Scientist: A leucine sits in a target loop with aspartates close by, a greasy spot in acidic surroundings. It belongs to a DUF1203 domain-containing protein from Actinomycetota.

The target sequence is: MTSVIFEGIQPTDLREVLASGVDQGGNPIQPFIDADGGWPMRCCLADSLPGDEVAIIAWSPFRWQGPYRETGPIVVHTNGCSSTWQAAALPEEFDQRPMILRPYGAEHSILYELVSPISAGSGLNAAVGALLERPEVAEVYGRNVRGGCFAFVARRA

The starting minibinder is: NKLLKILKKFVKYLKFQIKKGISPKKALKSFRKFIRKLRKLAQQNPKYQSYYNLAARLYFYFRRKTGGKSSRYYRQ

Predicted structure:
Amino acid sequence: MTSVIFEGIQPTDLREVLASGVDQGGNPIQPFIDADGGWPMRCCLADSLPGDEVAIIAWSPFRWQGPYRETGPIVVHTNGCSSTWQAAALPEEFDQRPMILRPYGAEHSILYELVSPISAGSGLNAAVGALLERPEVAEVYGRNVRGGCFAFVARRA
Amino acid sequence: NKLLKILKKFVKYLKFQIKKGISPKKALKSFRKFIRKLRKLAQQNPKYQSYYNLAARLYFYFRRKTGGKSSRYYRQ
């Protein structure tokens, strides 16, 4: 069985972007209070609580350059919520959301024939593991279905 | 562990309120305050990250059981 590591956002990179006040798209960072809660946070992989200070920022989770690199919106806490997050399995609540798995090869291109829409409750952790058992797959990015936003990246451990 | 004992007390209290049909509003507010303390602990020491994540999941579980809104993952 292939060992898998799921990763979140690098906290030092996030801290630097927040301290600069400008996101990776050149936009001013505009914190707001989430009165109702429930935004999926990418800094800690929890949902925001009512009253949390958060921002929507343009961010790239990719550590490499190339035409397949993307920058897109994520929601983060703006008052010091970053920590390194690594896990061998996603929390069960992720399997209750529909996802698209986008696998990338070692040359940083999308492996289109392996792009996998995953229905809620159908075994997200197992699906990610199956993709990473294939030697041509270097990274798997999980994205929310509706907005297409970044959720996680997975690699062989 | 002290944090796990506090978390269990919140869970027991919220289960009691659901069984009795009592509004969970005050208990959920107190639970949020505890979860924010866990978030600060996890910022300082990664060993608390799992307690923070568990508590946050339980908060939304109980909020949904009492007719509250679920996660807004569709907003992204």

How do the two meet?

Colleague: Binder helices 2 and 3 gather around that leucine, the target's Leu49, while the binder's C-terminal tail lies along neighboring surface. All structures and outcomes here are computed predictions, not measurements. Each mutant is compared with the template, the best design so far.

Scientist: What does Arg32Leu do in helix 2?

Colleague: It is predicted to be harmless. The arginine rests against target Pro50, and leucine touches both Pro50 and Leu49. Meanwhile, binder Arg36 loses Leu49 and its salt bridge to target Asp52, and binder Arg39 loses target His77. Gains and losses may cancel, and the template stays.

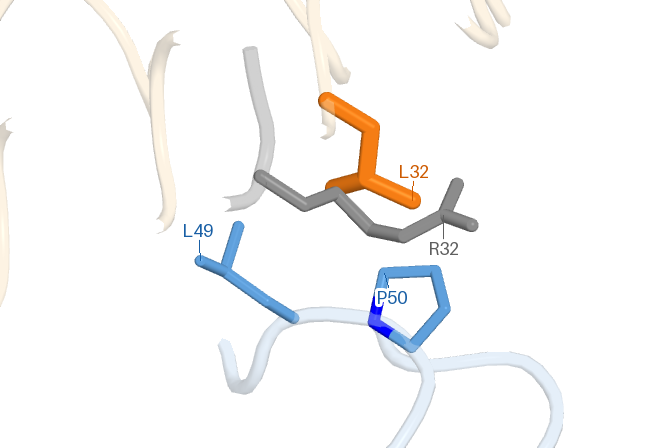
Arg32Leu beside target Leu49 and Pro50, with the old side chain gray, the new one orange and target residues blue. Only one of the repeated predictions is pictured each time, with dashes for its possible hydrogen bonds; the text follows the consensus of the predictions, so the two can differ.

Scientist: And Gln76Leu, at the tip of the tail?

Colleague: Predicted binding is weaker. Glutamine lies against target Pro40 and Cys149, and its backbone hydrogen-bonds to that of target Gly147. The mutant has no reliable placement, so what leucine disturbs is unclear.

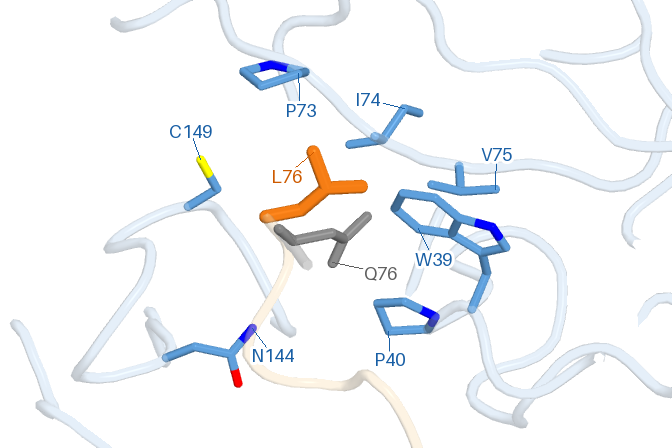
Gln76Leu with target residues including Trp39, Pro40 and Cys149.

Scientist: What about Ser71His, earlier in the tail?

Colleague: That is predicted to be very harmful. The small serine hydrogen-bonds to target Asp47. A histidine ring may be too bulky there, though the mutant's position is too uncertain to show it.

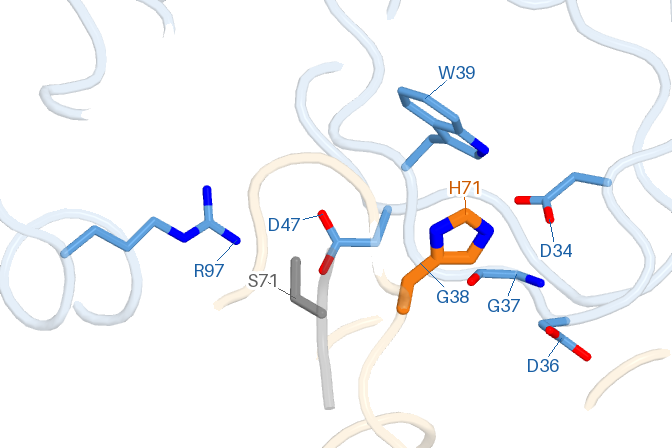
Ser71His laid onto the earlier design's pose, near target Asp36, Gly38 and Asp47.

Scientist: How does Phe60Leu fare in helix 3?

Colleague: Predicted binding is much weaker. Phenylalanine lies against target Gly38 and Asp47. Glycine leaves backbone exposed, which a flat ring can cover and a branched leucine probably covers less well. That is an inference, since the mutant finds no dependable arrangement.

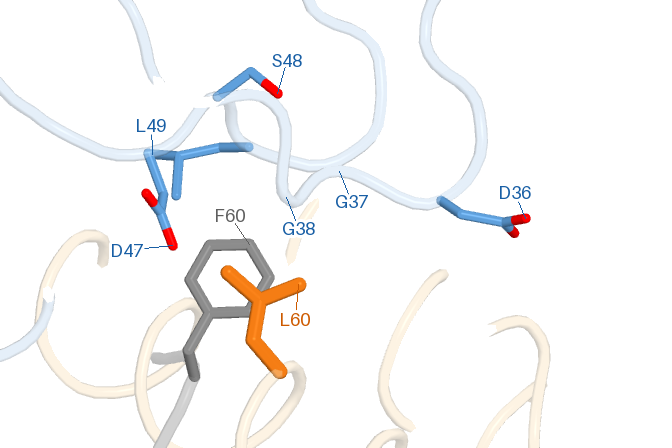
Phe60Leu with target Gly37, Gly38, Asp47 and Leu49.

Scientist: What happens with Arg63Gln, a turn further along?

Colleague: The substitution is predicted to be very harmful. Arginine hydrogen-bonds to the backbone of target Asp36. Glutamine can donate such a bond too, but is shorter and might not reach. How this mutant sits remains unresolved.

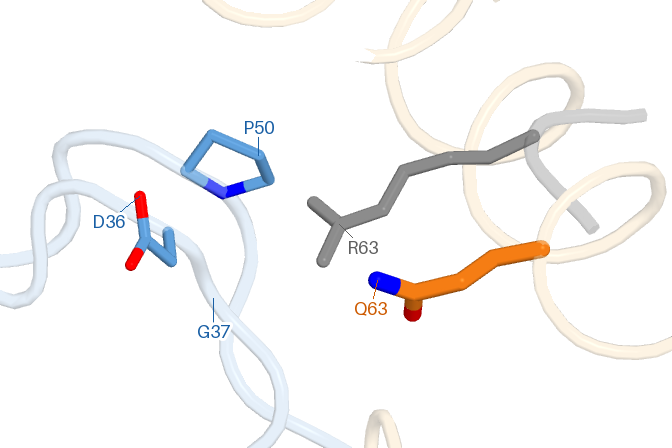
Arg63Gln near target Asp36, Gly37 and Pro50.

Scientist: And Arg63Tyr?

Colleague: Again predicted binding is much weaker, with no trustworthy docking. A stiff ring may be unable to mimic arginine's approach to target Asp36 in this template.

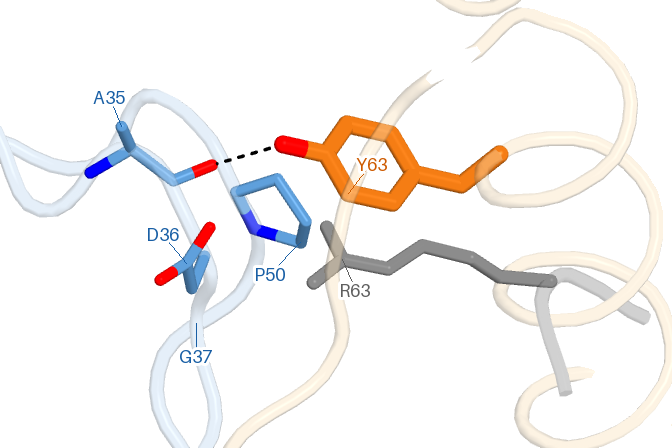
Arg63Tyr near target Ala35, Asp36, Gly37 and Pro50.

Scientist: Back in helix 2, what does Arg39His give?

Colleague: Far weaker predicted binding. Arginine forms a salt bridge with target Asp52 while lying along His77 and Cys81. Histidine is shorter and mostly neutral, so it probably cannot do both jobs, although its own contacts cannot be read with confidence.

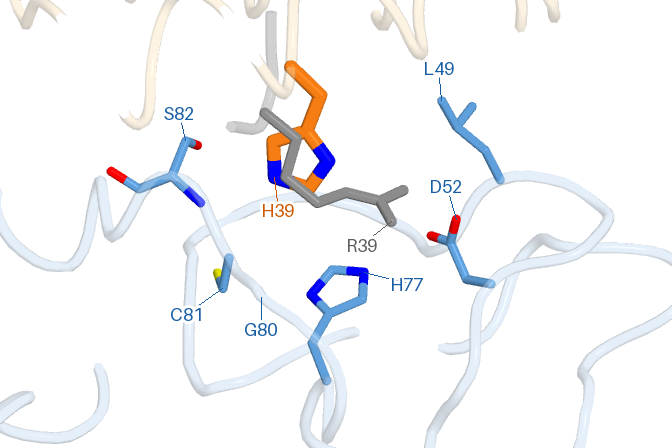
Arg39His with target Asp52, His77 and Cys81.

Scientist: How about Gln76Tyr?

Colleague: It is predicted to be harmful, and the complex is poorly defined. Neither leucine nor tyrosine replaces glutamine beside target Pro40 and Cys149. Either could in principle keep the backbone bond, so the contacts leave the loss unexplained.

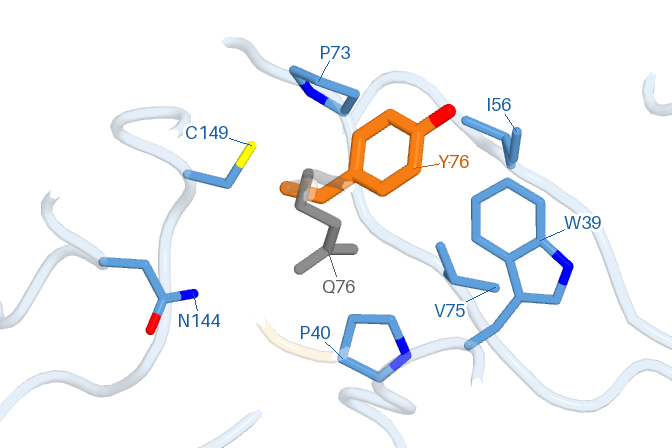
Gln76Tyr with target residues including Trp39, Pro40 and Cys149.

Scientist: What does Asn53His do in helix 3?

Colleague: Predicted binding is much stronger. Asparagine only grazes target Cys44 and Ala46. Histidine hydrogen-bonds to the Cys44 backbone and nestles against Leu45, Ala46, Trp85 and Pro91, while binder Gln49 also comes to touch Trp85. A ring with polar nitrogens seems to suit an underfilled nook offering both nonpolar surface and a backbone partner. This mutant becomes the template.

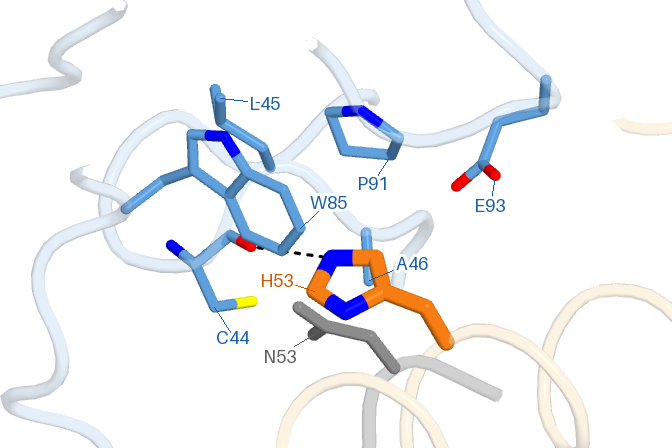
Asn53His among target Cys44, Leu45, Ala46, Trp85 and Pro91.

Scientist: With His53 in place, what about Arg39Tyr?

Colleague: It is predicted to be very harmful, and no clear binding mode emerges. Tyrosine, like histidine, lacks arginine's flexible chain and dependable positive charge. Both results suggest that those features matter beside target Asp52.

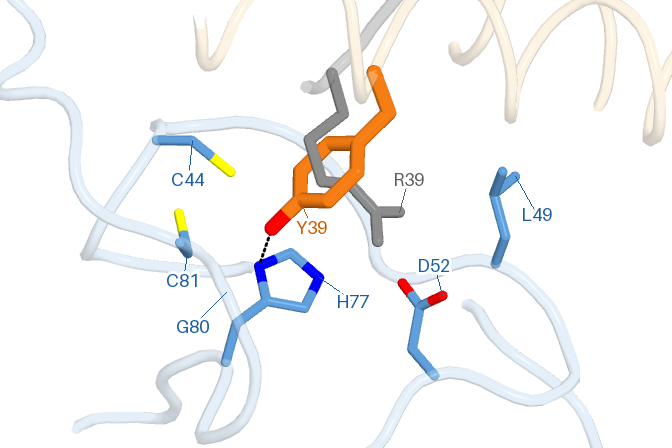
Arg39Tyr with target Asp52, His77 and Cys81.

Scientist: And Tyr74Trp in the tail?

Colleague: Predicted binding is essentially unchanged. Tyrosine merely brushes target Gln96 and Arg97, and tryptophan just skims Arg146. Binder Arg57 also loses its salt bridge to target Glu93. The larger ring apparently finds nothing to fill, and it is not kept.

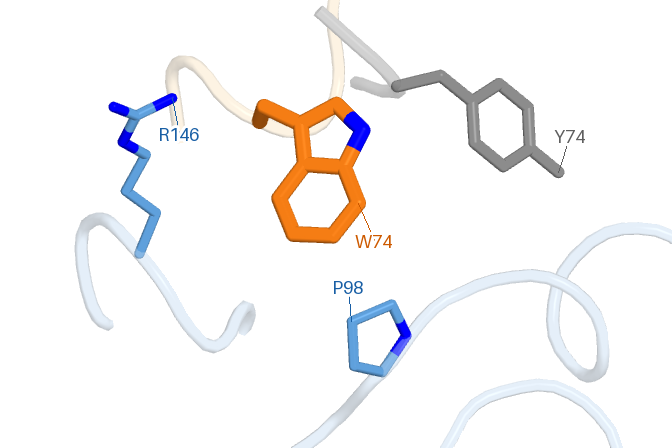
Tyr74Trp near target Pro98 and Arg146, with the old binder laid onto the new pose.

Scientist: What comes of Arg72Ile?

Colleague: It is predicted to be harmless. Arginine makes a salt bridge with target Asp34, hydrogen-bonds to the backbone at Gly37 and Gly38, and touches Gly38 and Trp39. Isoleucine retains only the Trp39 contact, so those polar links seem to contribute little. The template keeps arginine.

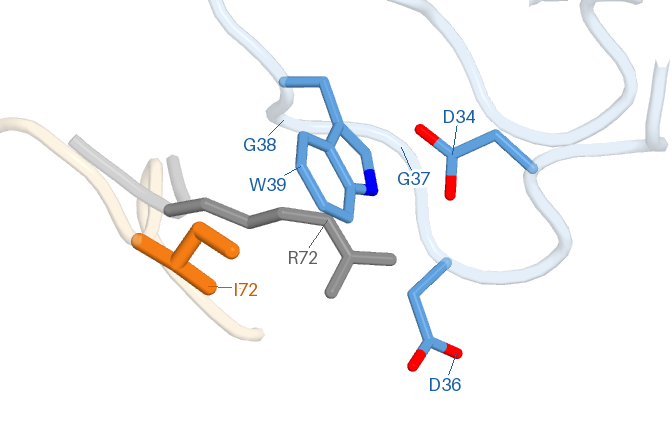
Arg72Ile with target Asp34, Gly37, Gly38 and Trp39.

Scientist: How does Tyr74Leu compare?

Colleague: Predicted binding holds about level. Leucine trades tyrosine's glancing contacts for packing against target Trp39 and Val75, but binder Arg72 lets go of target Asp34 and Gly38. The tail appears to rearrange without net benefit, so tyrosine stays.

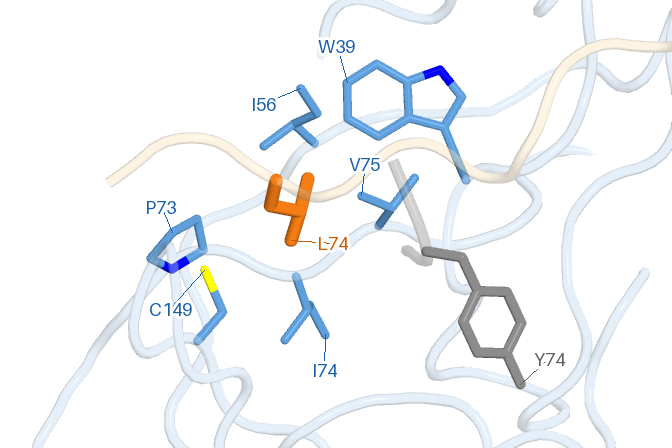
Tyr74Leu near target Trp39 and Val75, with the old binder laid onto the new pose.

Scientist: What about Gln43Ile in helix 2?

Colleague: This is predicted to be harmless, and the template stands. Glutamine hydrogen-bonds to the backbone of target Gly80 and touches Cys81 and Ser83. Isoleucine keeps the packing without the bond. Binder Ser71 also loses its bond to target Asp47, which suggests that Ser71His suffers from more than a missing bond.

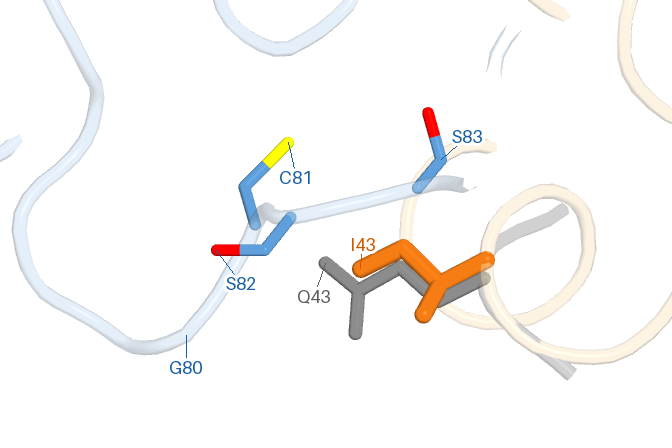
Gln43Ile beside target Gly80, Cys81, Ser82 and Ser83.

Scientist: And reversing a charge with Arg63Glu?

Colleague: Predicted binding is about the same. Glutamate gives up the backbone bond to target Asp36 and only brushes Asp36 and Pro50. Binder Phe60, Lys69 and Ser71 lose their respective contacts with target Gly38, Asp36 and Asp47. Arginine is retained.

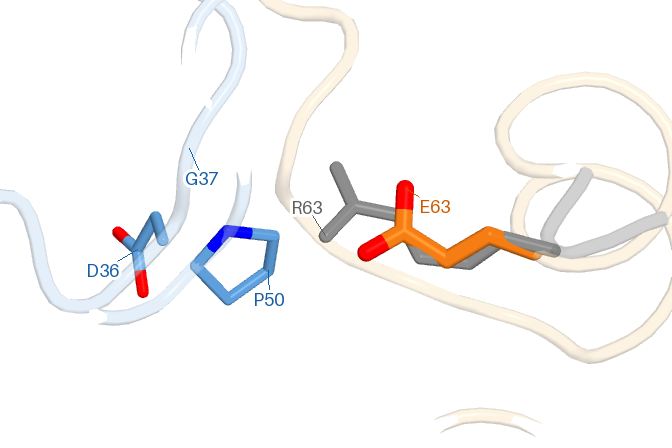
Arg63Glu near target Asp36, Gly37 and Pro50.

Scientist: How does that square with glutamine and tyrosine there?

Colleague: The contacts don't explain it. Those mutants lack His53, which may make the interface more forgiving, but the comparison cannot establish that. Neither positive charge nor that bond is always required.

Scientist: What does Ala56Val do in helix 3?

Colleague: It is predicted to be helpful. Alanine makes no consistent target contact, whereas valine reaches target Asp47, plausibly closing a small gap. Binder Lys69, Ser71 and Arg72 lose polar links to target Asp36, Asp47 and Gly38, respectively, yet the design improves. Valine joins the template.

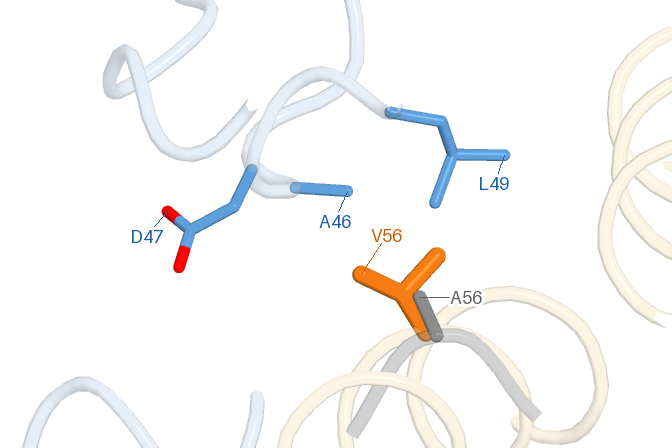
Ala56Val with target Ala46, Asp47 and Leu49.

Scientist: Which design is best overall?

Colleague: The one carrying Asn53His and Ala56Val. Its modelled interface is confident, and predicted binding is much stronger than at the start.

Its sequence is: NKLLKILKKFVKYLKFQIKKGISPKKALKSFRKFIRKLRKLAQQNPKYQSYYHLAVRLYFYFRRKTGGKSSRYYRQ

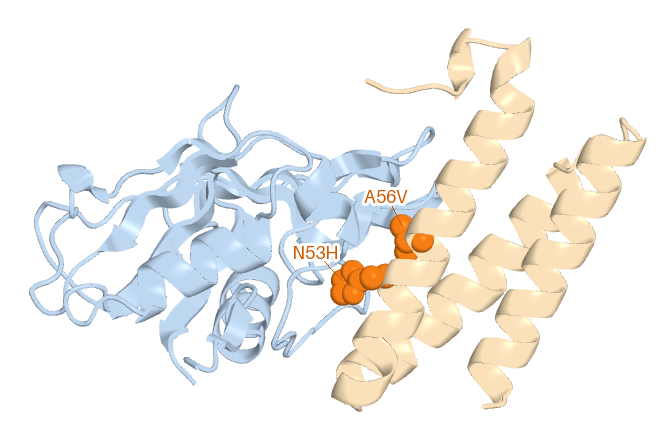
The final complex, with the target pale blue, the binder pale orange and the side chains that differ from the start as orange spheres.

Scientist: So what does this target want from a binder?

Colleague: The predictions favor close packing by helices 2 and 3. In helix 3, that means histidine at 53 to bond with target Cys44 and meet Trp85 and Pro91, a compact nonpolar valine at 56 against Asp47, and an aromatic ring at 60 over Gly37 and Gly38. In helix 2, they favor a long, positive arginine at 39 facing target Asp52. Binder Ile35, Arg36 and Tyr59 cover target Leu49, though no substitution tests them.

Binder positions 32, 43, 72 and 74 tolerate the nonpolar replacements tried, without predicted gain. The predictions argue against histidine or tyrosine at 39, leucine at 60, histidine at 71, and leucine or tyrosine at 76. Arginine is the safest choice at 63, where tolerance may depend on the rest of the interface.